# Designing a minibinder for nicotinic acid mononucleotide adenyltransferase

The target is nicotinic acid mononucleotide adenyltransferase from Flavobacteriaceae.

Target sequence: MKNFTFLLMFAIALTGAYAQQKKEQHLNKETNLIEVTYYHNNDQVSQQGTFNLEGRLHGKWISYNEQGVKITEGSYDNGIKTGKWFFWSQDGVKEIIYDNNSIASINESTNKTRLVDKH

Starting binder: EEEDEDEIINQIQSDLKIQMLQQIIDQLERQMQELNSKPGGSKEDFKFLLKLYDQFQQEAFAEMRKQQQ

Computed backbone of the complex, before any changes:
Amino acid sequence: MKNFTFLLMFAIALTGAYAQQKKEQHLNKETNLIEVTYYHNNDQVSQQGTFNLEGRLHGKWISYNEQGVKITEGSYDNGIKTGKWFFWSQDGVKEIIYDNNSIASINESTNKTRLVDKH
Amino acid sequence: EEEDEDEIINQIQSDLKIQMLQQIIDQLERQMQELNSKPGGSKEDFKFLLKLYDQFQQEAFAEMRKQQQ
Repeated sequence: MKNFTFLLMFAIALTGAYAQQKKEQHLNKETNLIEVTYYHNNDQVSQQGTFNLEGRLHGKWISYNEQGVKITEGSYDNGIKTGKWFFWSQDGVKEIIYDNNSIASINESTNKTRLVDKH
Repeated sequence: EEEDEDEIINQIQSDLKIQMLQQIIDQLERQMQELNSKPGGSKEDFKFLLKLYDQFQQEAFAEMRKQQQ
């Protein structure tokens, strides 16, 4: 793990670092929220949501993996995770309830909207 | 002119930090998905990984926000 691993991680960062993360953003004057979309290096959407005018995470946020598969979905209130959040995997989805950024519960959800061929 | 070089260096350093944070976030996502796919996967282990995921994601968003200022 020592110096060799550090040098390898540094070299990996240098080869990928000049690829600035692609994003689009737009102020929606009707909602006063800044709509933002971030992309993976393969141009698939990685994250999508909104910021409030103070620049804090707000509203619904969704993340995706590099294959376009939804991974997380939930809401922020002024930078704070609140309410129900979902985390998708091959065998289903976990429902996470947040209370002021704290994890209040983690449960299996019965709403499985994706077909998983494995296990 | 010197101001331009410092800004370019700061942007490169910020880009590197974001990419490193994103790699860590991606690894945590994979570990959480693997944990969910196994019978008997520990809820406490998932919760621990989720707390780390949340912390690194917030750090990445904070760094991304700095690039807009």

Every structure and binding outcome here is predicted by computation rather than measured.

## Design 1

Problem: In the starting binder, our first parent, Q22 on helix 1 only grazes target Q47. If we change Q to L at position 22, would you expect a stronger or weaker binder?

Solution: Far weaker, by prediction. No reliable pose emerges, and the parent stays. So faint a contact does not explain the loss.

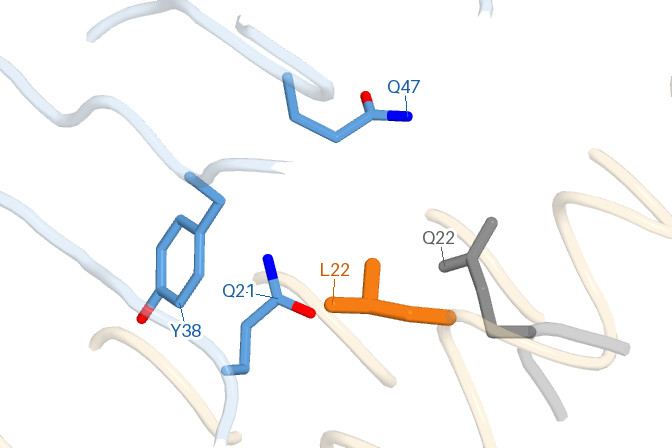
Q to L at position 22, with the old side chain gray, the new one orange, and target Q21, Y38 and Q47 blue. These views use one predicted model apiece and draw its polar contacts as dashes; the text goes by what most predictions agree on, which may be fewer bonds.

## Design 2

Problem: Binder F61, on helix 2, rests against target Q47, L57 and W61. What is your verdict on F to A at position 61: tighter, looser or the same?

Solution: Looser, as modelled, with no dependable placement. Alanine's methyl group probably cannot cover the largely hydrophobic patch under the ring.

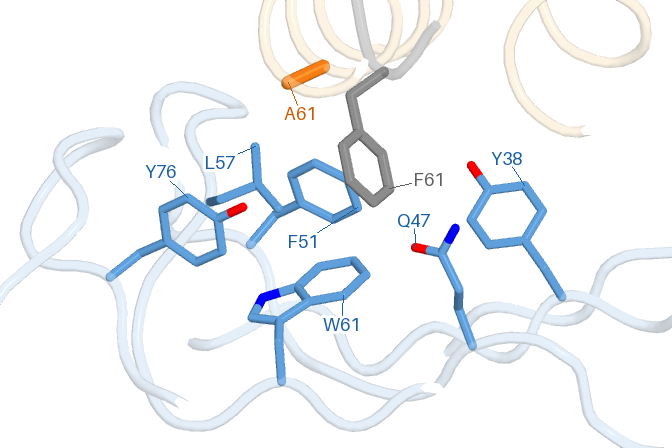
F to A at position 61, among target Q47, L57 and W61.

## Design 3

Problem: Return to binder Q22 and its faint contact with target Q47. With Q to E at position 22, is predicted binding increased, decreased or unchanged?

Solution: Greatly decreased, and the pose is uncertain. Both hydrophobic and acidic replacements fare badly, so the neutral amide may matter, though the contacts do not show why.

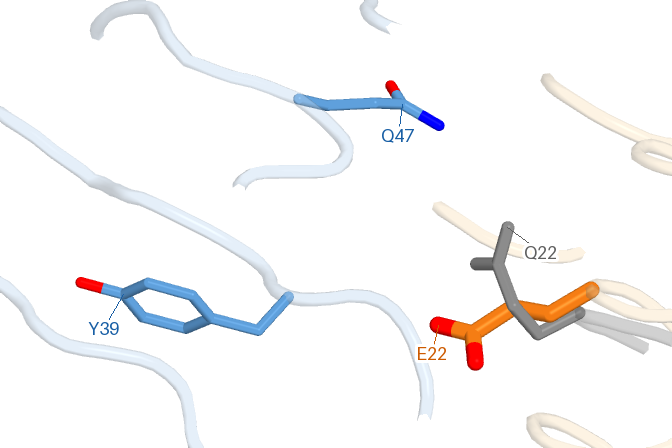
Q to E at position 22, near target Y39 and Q47.

## Design 4

Problem: Binder L16, on helix 1, brushes target A17. What does L to G at position 16 do to affinity?

Solution: It lowers predicted affinity and leaves no trustworthy pose. With little contact to lose, the cause may be glycine's tendency to loosen a helix.

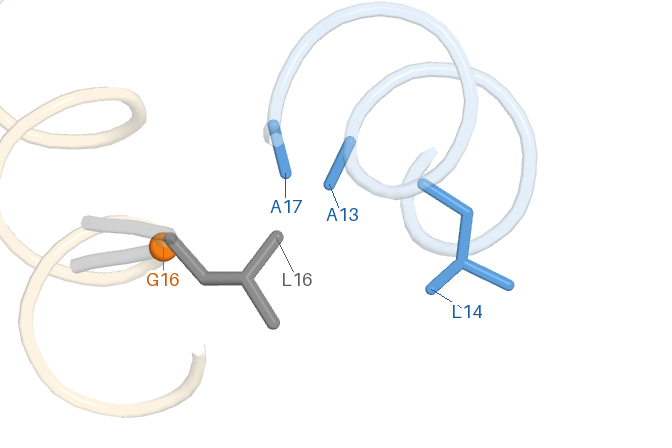
L to G at position 16, overlaid on the parent's pose beside target A13, L14 and A17.

## Design 5

Problem: Binder L16 grazes target A17, and binder S37 skims target Q90 and D91. Binder L50 lies against target I96 and I103, and binder F61 against target Q47, L57 and W61. Would L to I at position 16, S to D at 37, L to R at 50 and F to K at 61 make a stronger or weaker binder?

Solution: Far weaker in the prediction, with no settled pose. Placing charges on hydrophobic patches is a likely cause, but no substitution is isolated.

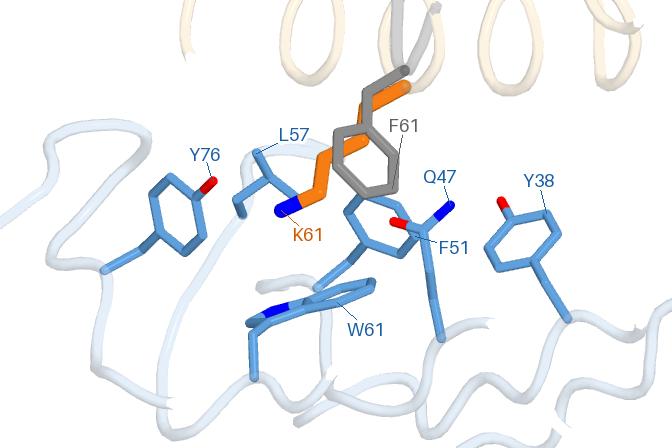
F to K at position 61, overlaid on the parent's pose near target Q47, L57 and W61.

## Design 6

Problem: Binder F46, on helix 2, nestles against target F87, K94 and I106. Is binding tighter, looser or the same with F to V at position 46?

Solution: Much looser, as computed, and the binder cannot be placed reliably. Valine is hydrophobic but probably too short to replace the ring.

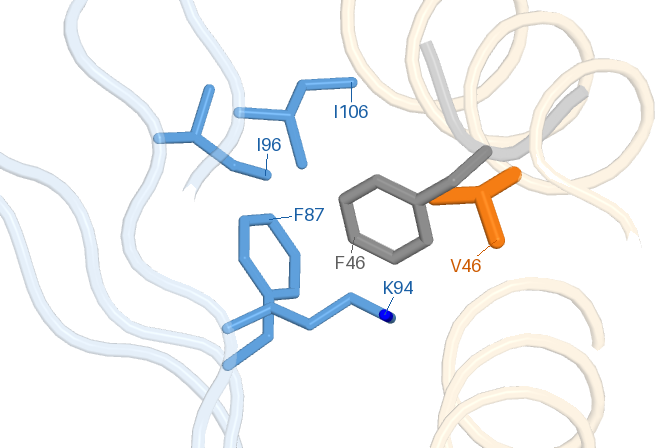
F to V at position 46, facing target F87, K94, I96 and I106.

## Design 7

Problem: Binder Q11 has no steady partner, while binder K47 meets target I103 and I106. Binder F61 covers target Q47, L57 and W61, and binder R65 hydrogen-bonds to the target backbone at E54 and G55. Do Q to Y at position 11, K to N at 47, F to L at 61 and R to L at 65 leave binding increased, decreased or unchanged?

Solution: Predicted binding is sharply decreased, without a credible pose. Leucine supplies neither a ring nor side-chain hydrogen bonds, which may contribute, though blame cannot be assigned.

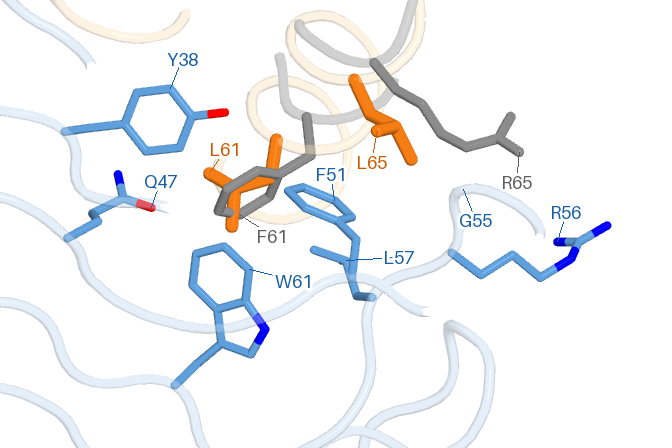
F to L at position 61 and R to L at 65, near target G55, L57 and W61.

## Design 8

Problem: Binder M64, on helix 2, leans on target Y38. What does M to R at position 64 do to affinity?

Solution: It raises predicted affinity greatly, and this design becomes the parent. Binder R64 still meets target Y38 and adds a hydrogen bond to target Q21. Binder F61 also reaches target Y38, while binder R65 loses its hold on target G55. Arginine's long stem probably preserves the packing while its tip finds a polar partner.

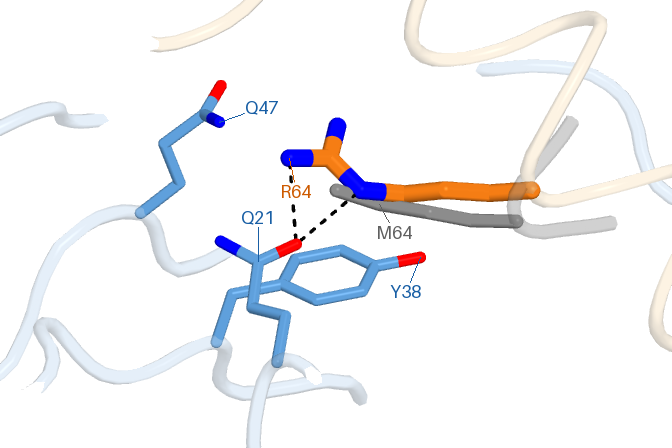
M to R at position 64, with target Q21, Y38 and Q47.

## Design 9

Problem: In the new parent, D15 on helix 1 touches target Y18 and Q20, hydrogen-bonding to the tyrosine. Would D to N at position 15 make a stronger or weaker binder?

Solution: Weaker, by prediction. Binder N15 keeps only target Q20. Binder L16 also loses target Y18, and binder Q19 its bond to the target A19 backbone. The carboxylate may help hold this stretch in place.

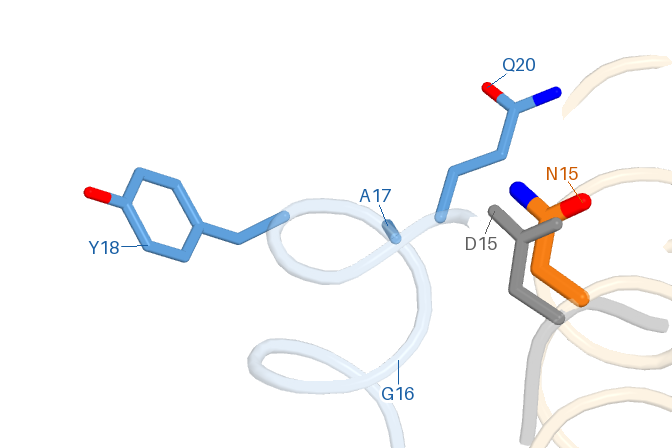
D to N at position 15, beside target Y18 and Q20.

## Design 10

Problem: Binder S37, on helix 1, scarcely reaches target D91. What is your verdict on S to A at position 37: tighter, looser or the same?

Solution: About the same, as modelled, so the parent stays. Alanine makes similarly light contact, suggesting that the hydroxyl contributes little here.

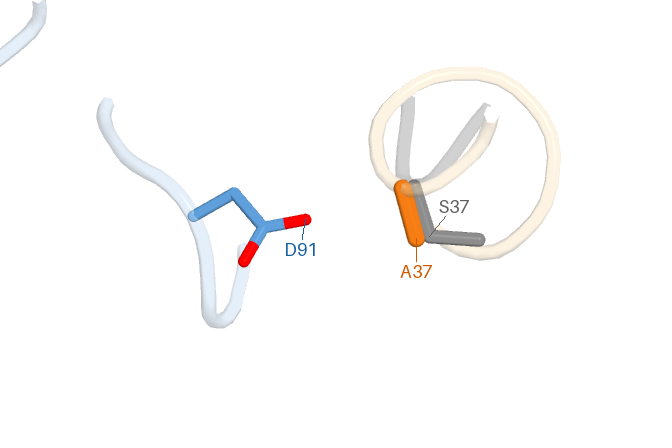
S to A at position 37, beside target D91.

## Design 11

Problem: On binder helix 1, I18 grazes target Q21, Q19 bonds to the target A19 backbone, E29 meets target I71, and M32 meets target F87. With I to R at position 18, Q to D at 19, E to L at 29 and M to F at 32, is binding increased, decreased or unchanged?

Solution: Greatly decreased in the prediction, with the pose unresolved. Aspartate may be too short or phenylalanine too bulky, but their effects cannot be separated from the others.

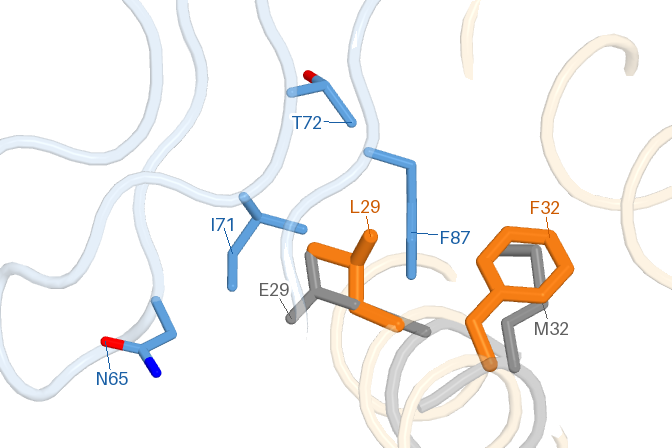
E to L at position 29 and M to F at 32, overlaid on the parent's pose near target I71 and F87.

## Design 12

Problem: Binder I9 and I12 touch target F6 and M9, respectively. Binder F46 meets target F87, K94 and I106, and binder K47 meets target I103 and I106. What do I to R at position 9, I to T at 12, F to Y at 46 and K to Y at 47 do to affinity?

Solution: They lower predicted affinity steeply, leaving no reliable pose. Added polarity at hydrophobic contacts is a plausible but untested cause.

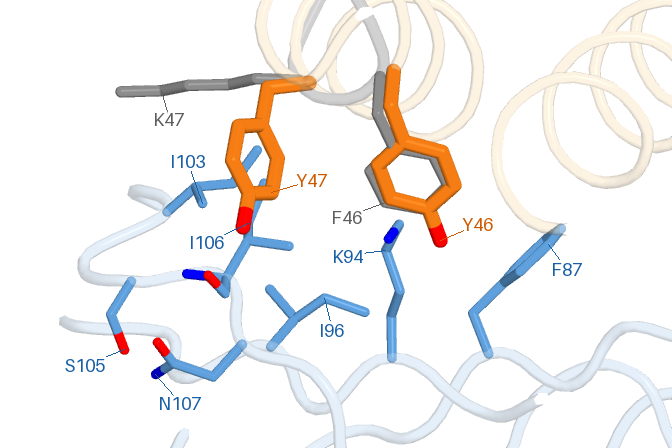
F to Y at position 46 and K to Y at 47, overlaid on the parent's pose near target F87, I103 and I106.

## Design 13

Problem: Binder F61 now contacts target Y38, Q47, F51, L57 and W61. Would F to I at position 61 give a stronger or weaker binder?

Solution: Far weaker, as computed, with no dependable placement. Alanine also loses here, so this aromatic patch probably needs a broad, flat ring as well as hydrophobicity.

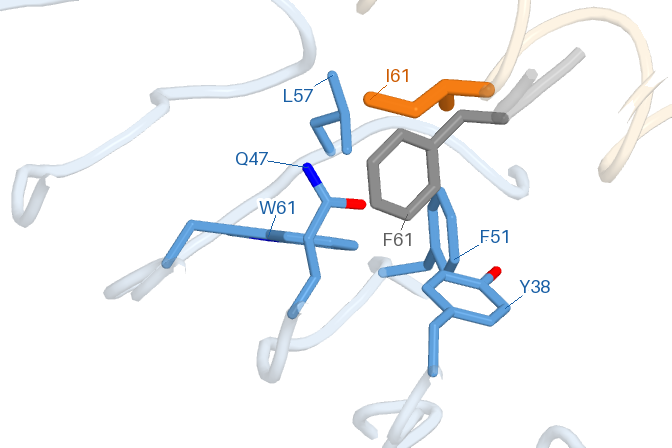
F to I at position 61, among target Y38, F51, L57 and W61.

## Design 14

Problem: Binder I12 touches target M9, and binder Q33 meets target F87 and S89 while bonding to the W88 backbone. Binder F61 fills the patch around target W61, and binder R64 engages target Q21 and Y38. Is binding tighter, looser or the same with I to L at position 12, Q to Y at 33, F to Y at 61 and R to A at 64?

Solution: Much looser, by prediction, and no clear pose forms. Removing the helpful arginine probably hurts, although the other substitutions may too.

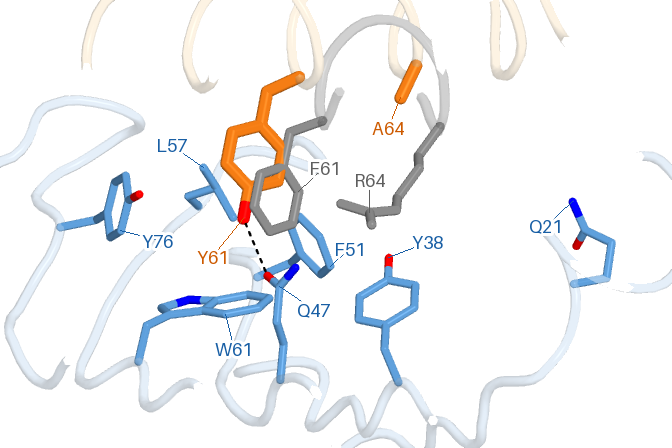
F to Y at position 61 and R to A at 64, near target Q21, Y38 and W61.

## Design 15

Problem: Binder Q11, on helix 1, skims target Y18 and Q20. With Q to M at position 11, is predicted binding increased, decreased or unchanged?

Solution: Essentially unchanged, and the parent stays. Methionine finds no steady partner, suggesting a peripheral position.

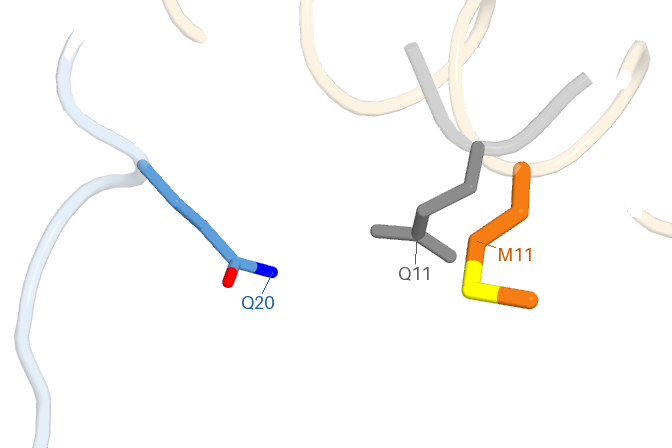
Q to M at position 11, near target Q20.

## Design 16

Problem: In this parent, K51 on helix 2 only brushes target I103. What does K to M at position 51 do to affinity?

Solution: Nothing meaningful; predicted affinity holds steady, and the parent stays. Methionine touches just as lightly, so it probably buries little extra surface.

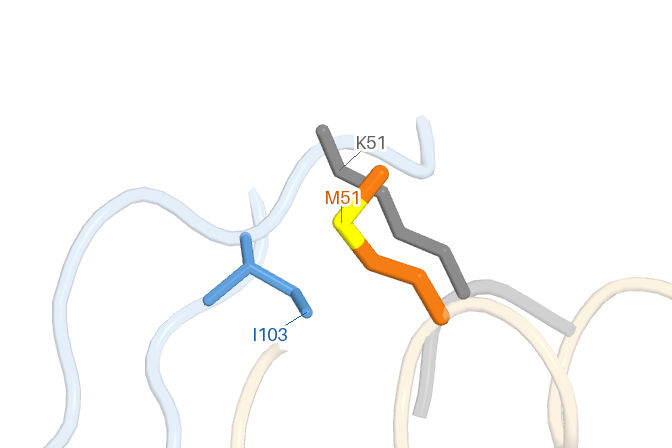
K to M at position 51, near target I103.

## Design 17

Problem: Binder E5 grazes target F6, binder E29 meets target I71, and binder N36 touches and hydrogen-bonds to target K94. In the binder's tail, Q68 skims target K23 and Q25. Would E to R at position 5, E to I at 29, N to V at 36 and Q to L at 68 make a stronger or weaker binder?

Solution: Stronger, as predicted, and this design becomes the parent. On the binder, R5 has no steady contact, I29 keeps target I71, V36 lies against target S89 and K94, and L68 settles on target F51 and G55. Binder R65 regains target G55, while binder Y53 slips from target T72 and binder F61 from target Y38 and F51. Better hydrophobic matching may explain the gain, but no single substitution earns the credit.

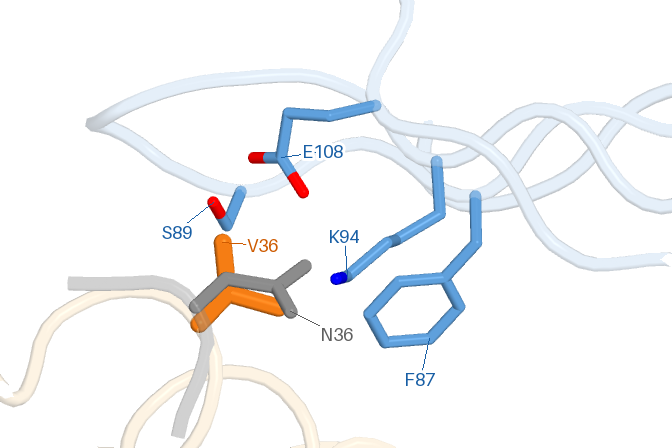
N to V at position 36, with target F87, S89 and K94.

## Design 18

Problem: Binder L16 touches target Y18, and binder Q23 has no steady partner. Binder L50 meets target I96 and I103, while binder Y53 grazes target S63, T72 and K81. What is your verdict on L to M at position 16, Q to N at 23, L to F at 50 and Y to F at 53: tighter, looser or the same?

Solution: Looser, as modelled, so the parent stays. Binder M16 and N23 lack steady contacts. Binder F50 reaches target F87, I96 and Y98, binder F53 meets target T72, and binder F46 gains target I96. However, binder D54 loses its packing against target K81 and Y98. The larger ring may crowd it, though the loss at position 16 could also matter.

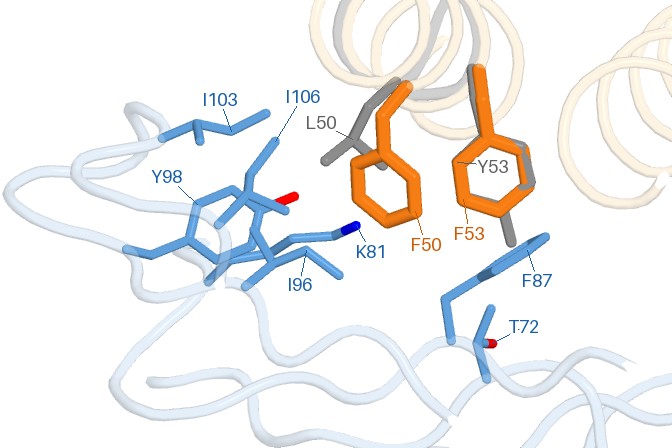
L to F at position 50 and Y to F at 53, near target T72, K81, I96 and Y98.

## What this target wants

The best binder is design 17, predicted to bind far better than the start. It combines its own substitutions with M to R at position 64.

Final sequence: EEEDRDEIINQIQSDLKIQMLQQIIDQLIRQMQELVSKPGGSKEDFKFLLKLYDQFQQEAFAERRKQLQ

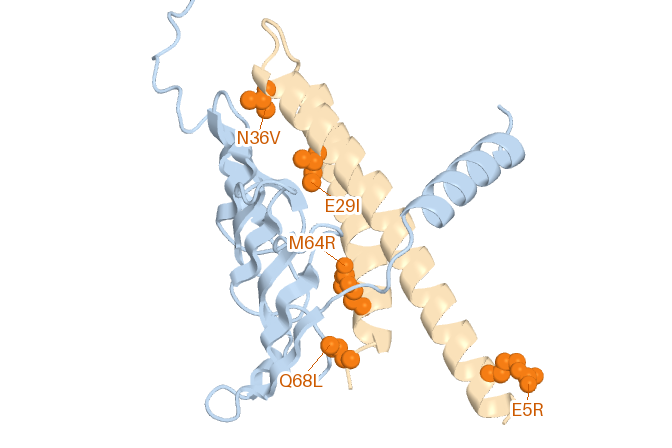
The final complex, with the target pale blue, the binder pale orange and side chains that differ from the start as orange spheres.

The predictions favor phenylalanine at binder positions 46 and 61, facing the patches around target F87 and W61, respectively. Single substitutions also support binder R64 beside target Y38, binder D15 and L16 near target Y18, and binder Q22, whose role is unexplained. Binder I29, V36 and L68 are favored only as a group, together with R5.

The modelled interface also suggests keeping binder L50 against target I96 and I103, the salt bridge from binder D54 to target K81, and the hydrogen bonds from binder Q33 and R65 to the target backbone, although none is tested alone.

The predictions argue against smaller aliphatic residues in place of either anchoring ring, glycine at position 16 and, less certainly, charges on the hydrophobic patches. Binder positions 11, 37 and 51 tolerate the single substitutions tried but gain nothing from them.